Student: The target is a polymerase nucleotidyl transferase domain-containing protein, with this sequence: MQKKLSSSVKIFYPQYSKEEVLEKIREALPQLSENLPLVLVVLFGSYAKGNFTAFSDIDLLVVYEDPIREDAFKIVKKSIRLRGLEPHVYSLSEFKEMENTISKMIENGVIILDKTK

The starting nanobody, numbered sequentially along its chain, is: EVQLVESGGGVVQPGGSLRLSCAASGFTTDGYAMYWYRQAAGIERELIASILFGGLTGYVDSVKGRFTISRDNSENTMYLQMNSLRAEDTGLYYCAASTIYIAVGTKPTADYWGQGTLVTVSS

Co-folded model of the target and the binder:
């Protein structure tokens, strides 16, 4: 499929810059931390690389302390109210089990929080 | 104005130990992950150890159990304790700082790089 330029081309712009996404996530972390014991939060994908478009997901890794919480995904979505947010939510045990896969997925991601101490 | 300065390199026999330091000036390391890279002659830099904001560490397999990365955020300084050194550990050791997660095999864009300190392990 070939894109053609015309006098009526509609250009869609992303709602947020990378910096605005980071700021909004950081602002949400205190409330999220009250409801979910956070270990690691990483912004990854196109937003982290700076090559996002108006249709790009906002990919966010969220790792929380064991045990597994079935409501963890819902808590993250409710706490971080960003259009297009795509949370990838794991307990610490799940993260360690899938560490090789997740490490590759978040490669060159922006680290927002790390509380493993 | 912004600098990362490595120190502590030198010549050591196999089985010996060295402690590298990386001092930051012109910025605070708050919010930065810190990384040690190693470059052997004729080889691209390789990430060998990482330490994140809150202290989460990572190591490549070849140095696990022998090297320990640490940081003193109040002194803007990172360290690499290297024990049980081997001939293959010889090379230039660079510190780097970045706000991004860096994985093994990645060529990262770090915000800051040091100039390197030479470690020679010779018998």

Tutor: All the structures and binding effects here come from computation rather than measurement.

Student: The first round changes F to S at position 53, in the binder's CDR2. The phenylalanine only grazes target D114. What happens?

Tutor: The mutation is computed to be roughly neutral, so the starting design remains the reference, our best so far. The variant has no reliable pose, but the tie suggests that the ring contributes little in this design.

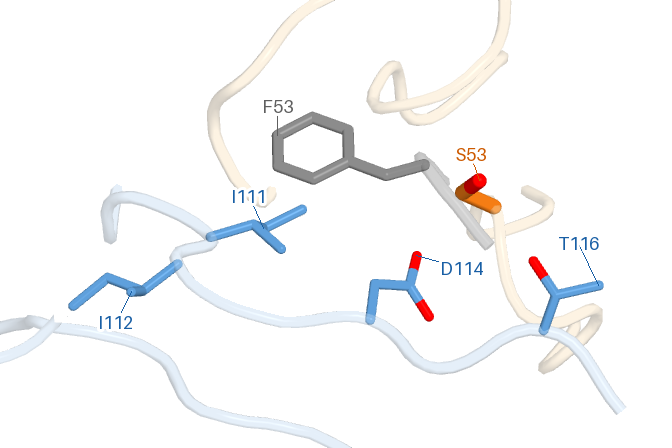
F to S at position 53, with the old side chain gray, the new one orange, and target I111, I112, D114 and T116 blue. These views use one predicted model apiece and draw its polar contacts as dashes; only those that persist from model to model count as bonds in the text.

Student: In CDR3, T99 makes a backbone-to-backbone hydrogen bond with target I111. What about T to L at position 99?

Tutor: That is computed to be unfavorable, and the binder cannot be placed with confidence. Leucine has the same backbone groups, but its bulkier side chain may disturb the loop shape that lines them up with the target.

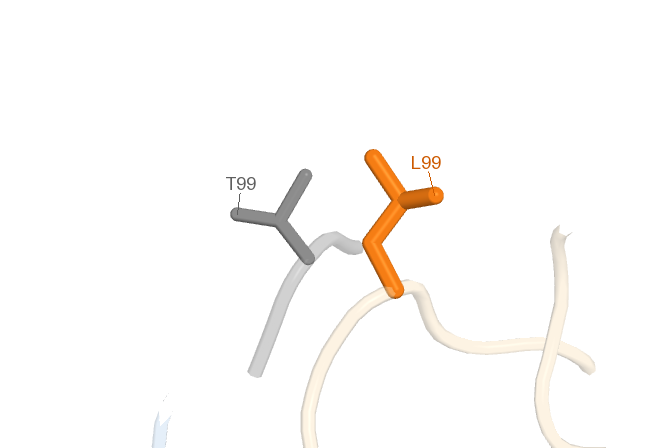
T to L at position 99, with no target residue near enough to draw.

Student: And T to I at position 99, starting from that same bond to target I111?

Tutor: Isoleucine is also computed to be unfavorable, with an uncertain pose, so T99 stays. It branches next to the backbone as threonine does, so branching alone seems insufficient. Both replacements add bulk and remove a hydroxyl, and either change could matter.

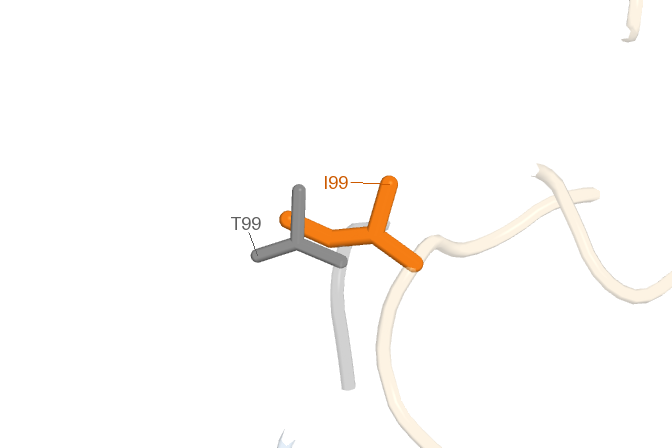
T to I at position 99, with no target residue within drawing range.

Student: Binder T106, also in CDR3, rests against target E107. How does T to R at position 106 fare?

Tutor: It is computed to be unfavorable. Arginine beside glutamate might suggest a salt bridge, but no dependable pose emerges to support one. An exposed charge pair may not repay the cost of ordering a long side chain.

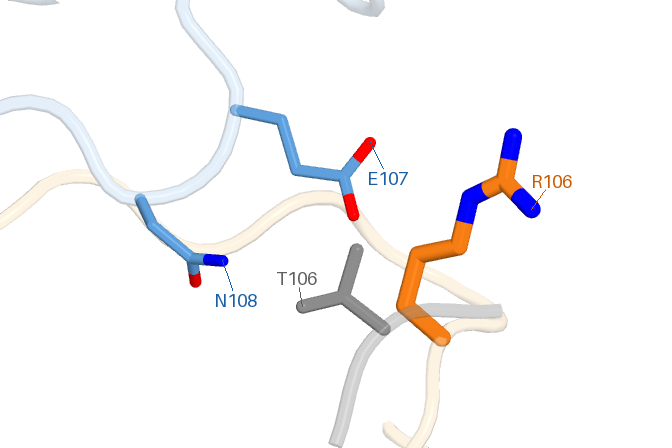
T to R at position 106, laid onto the earlier design's pose beside target E107 and N108.

Student: This round combines G to V at position 54 with P to A at position 108. In CDR2, G54 just brushes target D114, T116 and K117, while P108 in CDR3 has no persistent target contact.

Tutor: Together they are computed to be favorable, and both enter the reference. V54 packs against target V39 and F95, and its backbone hydrogen-bonds to D114. Binder A108 still has no steady partner.

The pose also shifts. Binder G31 gains a backbone-to-backbone bond with target D114, F53 meets target K115, and L56 meets target E99. Meanwhile, binder I100 loses its contact with target G109, Y101 its hydrogen bond to target S103, and T106 its contact with target E107. Covering a hydrophobic patch with valine is a plausible source of the gain, but neither mutation is tested alone.

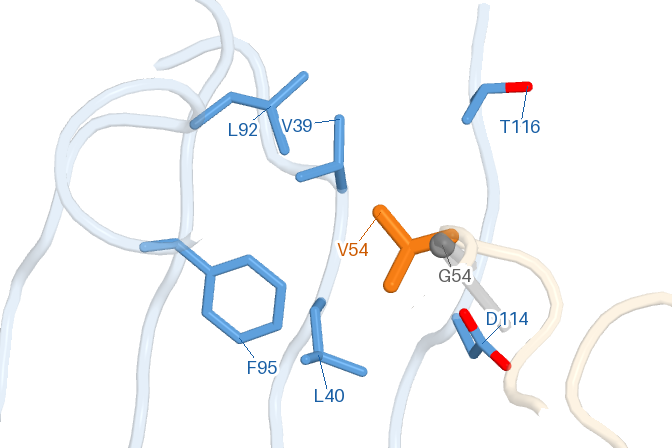
G to V at position 54, with the old binder laid onto the new pose near target V39, L40, L92, F95, D114 and T116.

Student: With V54 against target V39 and F95 and bonded to D114, what does V to L at position 54 do?

Tutor: The change is computed to be strongly unfavorable, and no trustworthy pose remains. Both residues are hydrophobic, so shape is the likely issue: the patch may accommodate compact valine but not leucine's longer reach.

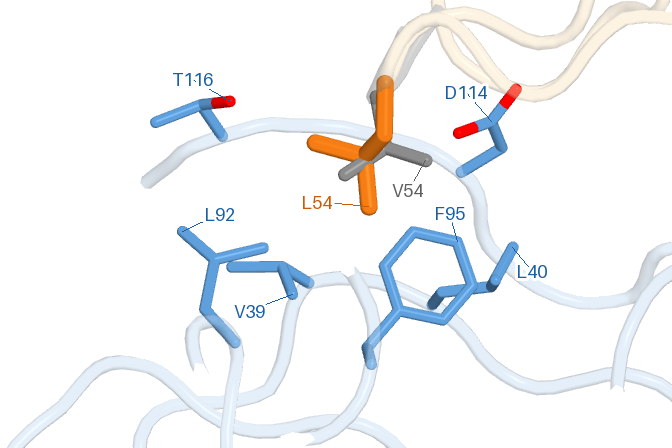
V to L at position 54, among target V39, L40, L92, F95, D114 and T116.

Student: Back in CDR3, I100 lies against target N108 and V110. What about I to A at position 100?

Tutor: Alanine is computed to be highly unfavorable, leaving the binder's placement unresolved. A lone methyl group probably cannot cover the surface that isoleucine covers.

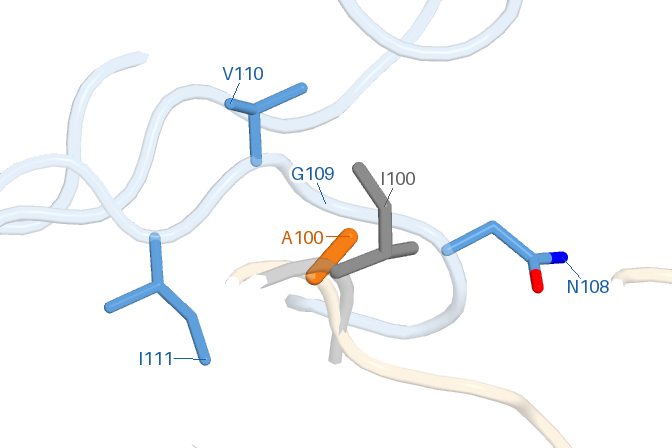
I to A at position 100, laid onto the earlier design's pose by target N108, G109, V110 and I111.

Student: L52 in CDR2 contacts target L40. How does L to S at position 52 turn out?

Tutor: It is computed to be unfavorable by a wide margin. The pose is too uncertain to give new contacts, but small, polar serine presumably gives up the hydrophobic packing between the two leucines.

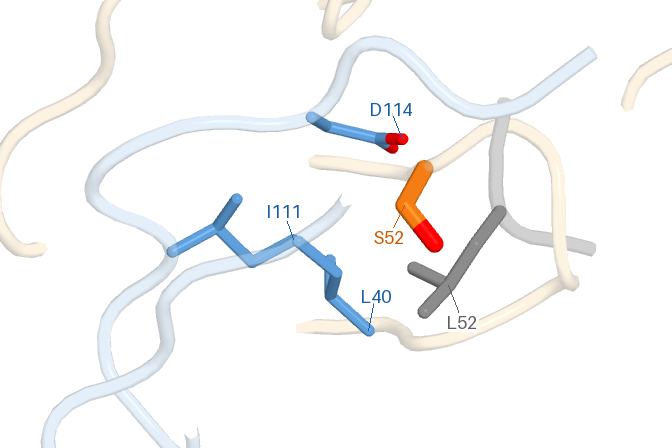
L to S at position 52, near target L40, I111 and D114.

Student: Next is Y to M at position 101. This CDR3 tyrosine packs against target S103, I106 and I111, and its backbone hydrogen-bonds with those of N108 and G109.

Tutor: That mutation is computed to be strongly unfavorable, with no well-defined complex. Flexible methionine may be a poor substitute for a broad, rigid ring, whose packing could also hold the backbone bonds in register.

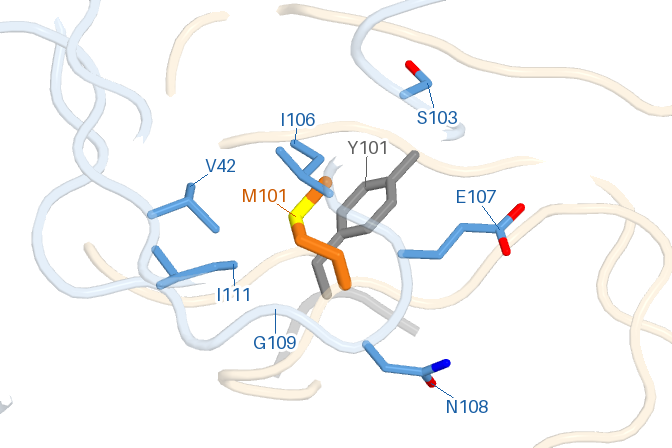
Y to M at position 101, with target residues including S103, I106, N108, G109 and I111.

Student: L56 in CDR2 sits against target F95, E99 and S103. What comes of L to Q at position 56?

Tutor: Glutamine is computed to be very unfavorable, and its contacts cannot be assigned reliably. It is close to leucine in size, so its polar amide is probably a poorer neighbor for the target's phenylalanine ring.

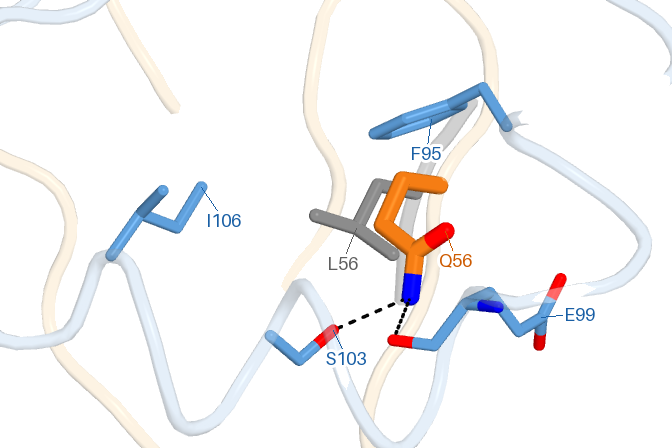
L to Q at position 56, beside target F95, E99, S103 and I106.

Student: And L to R at position 56, where the leucine's contacts include the target's acidic E99?

Tutor: This too is computed to be strongly unfavorable, without a credible pose. Any attraction to target E99 apparently fails to make up for losing a nonpolar partner for F95.

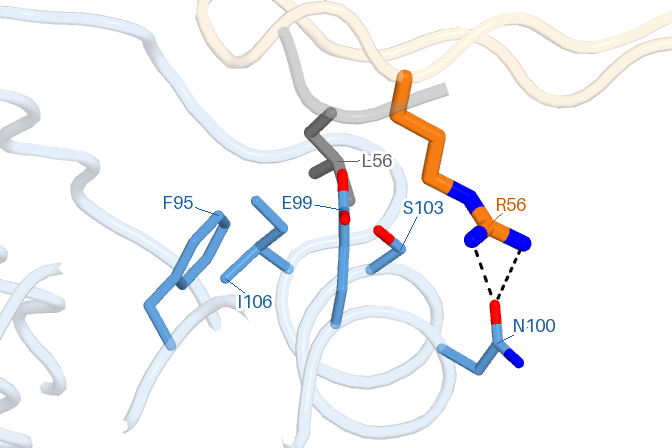
L to R at position 56, beside target F95, E99, N100, S103 and I106.

Student: What about I to L at position 100, where isoleucine touches target N108 and V110?

Tutor: The swap is computed to be unfavorable, though less so than alanine. L100 keeps the contact with target V110 but loses N108. Hydrophobic bulk seems to do part of the job, with isoleucine's branching supplying the closer fit.

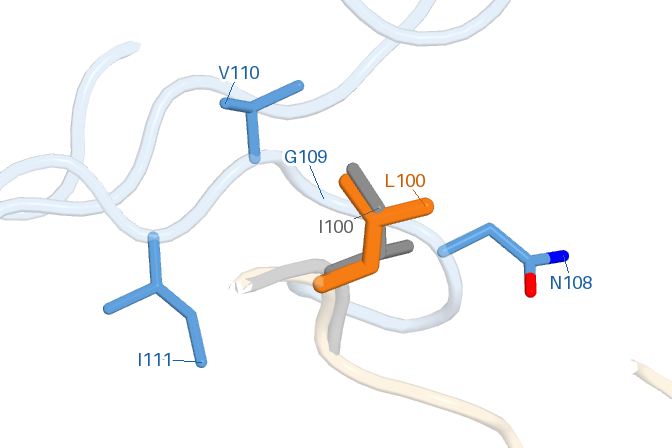
I to L at position 100, alongside target N108, G109, V110 and I111.

Student: In CDR1, G31 shares a backbone-to-backbone hydrogen bond with target D114. How does G to S at position 31 fare?

Tutor: Serine is computed to be favorable and joins the reference. It only skims target I111, I112 and L113, and the bond to D114 no longer appears, so the contacts do not explain the gain. One possibility is that replacing glycine steadies the loop.

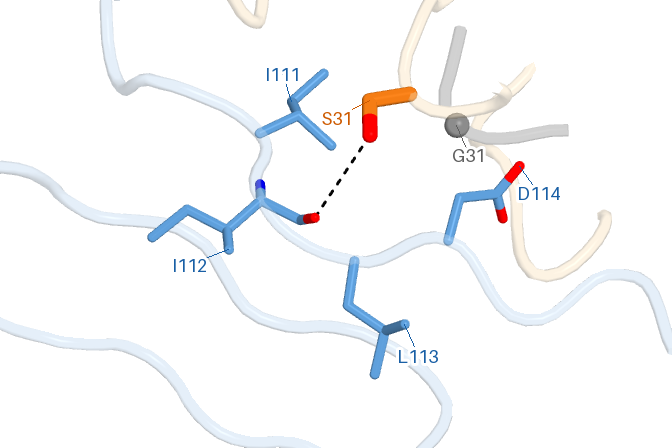
G to S at position 31, near target I111, I112, L113 and D114.

Student: In this reference, L56 packs against just F95 on the target. What does L to Y at position 56 give?

Tutor: It is computed to be unfavorable, so leucine stays. Y56 touches target F95 and E99 and hydrogen-bonds to the E99 backbone, but extra contacts need not mean a better fit. Its ring may preserve some nonpolar packing, which would explain a milder loss than with glutamine or arginine, while fitting less comfortably than leucine.

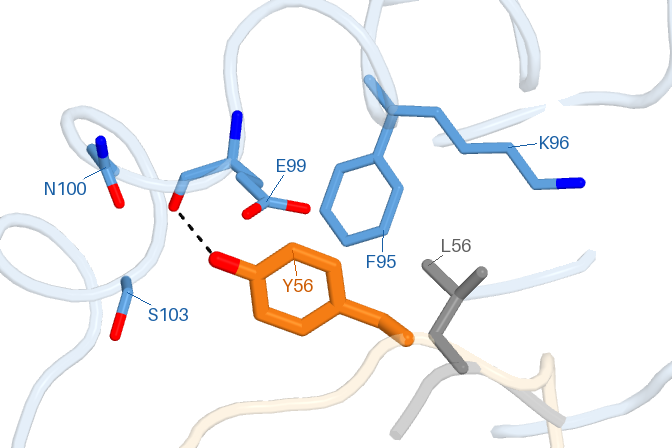
L to Y at position 56, with target F95, K96, E99, N100 and S103.

Student: Binder F53 now rests on target D114 and hydrogen-bonds to it through its own backbone. What about F to L at position 53?

Tutor: This one is computed to be strongly favorable and becomes the reference. L53 keeps both interactions with target D114 and adds packing against K115. Leucine may fit the aliphatic portions of those charged residues better than a rigid ring. That agrees with the ring seeming dispensable in the serine round, although that comparison precedes the pose shift.

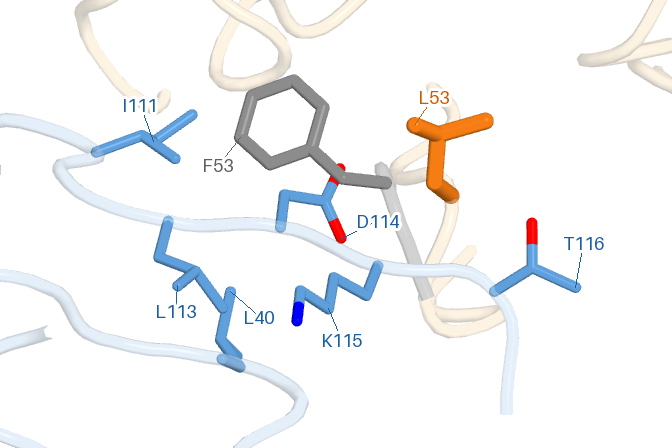
F to L at position 53, near target L40, I111, L113, D114, K115 and T116.

Student: Binder S31 now packs against target L113. What happens with S to M at position 31?

Tutor: Methionine is computed to be unfavorable, so serine is retained. M31 loses target L113 and makes only glancing contact with I111 and I112. Since serine outranks both glycine and methionine, this site seems to suit a small side chain.

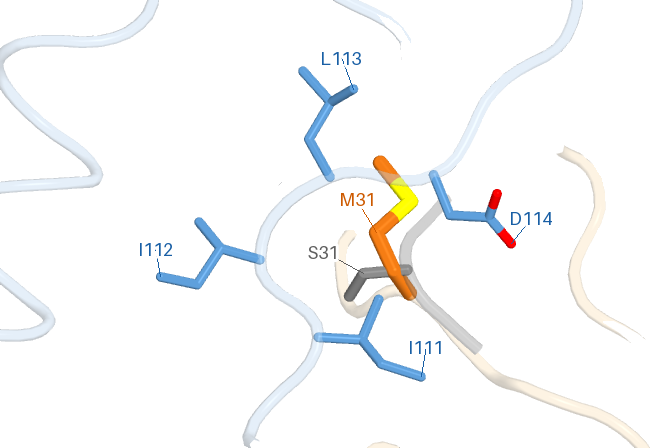
S to M at position 31, near target I111, I112, L113 and D114.

Student: Which design comes out best overall?

Tutor: It carries G to S at position 31, F to L at position 53, G to V at position 54 and P to A at position 108. It is computed to be far more favorable than the start, and its interface is predicted with confidence. Its sequence is: EVQLVESGGGVVQPGGSLRLSCAASGFTTDSYAMYWYRQAAGIERELIASILLVGLTGYVDSVKGRFTISRDNSENTMYLQMNSLRAEDTGLYYCAASTIYIAVGTKATADYWGQGTLVTVSS

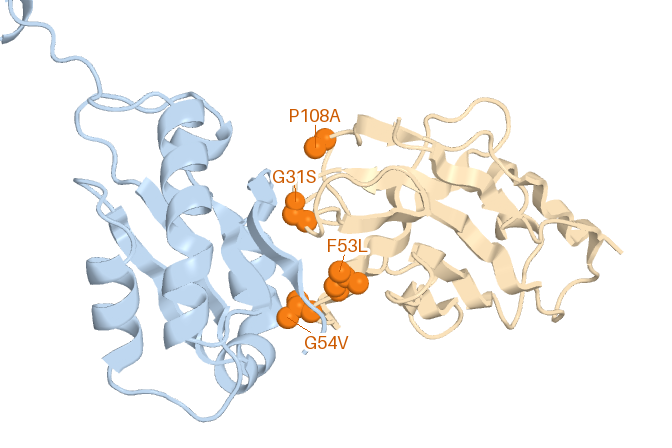
The whole final complex, with the target pale blue, the binder pale orange, and side chains that differ from the start as orange spheres.

Student: So what does this target want from a binder?

Tutor: The predictions favor well-fitted hydrophobic side chains alongside backbone hydrogen bonds. In CDR2, that means L52 against target L40, L53 against target D114 and K115, compact V54 on target V39, L40 and F95, and L56 against target F95, E99 and S103. The backbones of binder L53 and V54 bond to target D114, and V54 also pairs with the backbone of target K115.

In CDR3, they favor T99 bonding backbone to backbone with target I111, and branched I100 against target N108 and V110. Aromatic Y101 covers target S103, I106 and I111 while pairing with the backbones of N108 and G109. Binder A103 touches target E107, though no alternative is tested. In CDR1, small S31 suits target L113.

On the binder, the predictions argue against polar replacements at 52 and 56, trimming or reshaping 100, removing the ring at 101, and the larger side chains tried at 31, 54, 56 and 99. They also disfavor arginine at 56 and 106, even with a target glutamate nearby.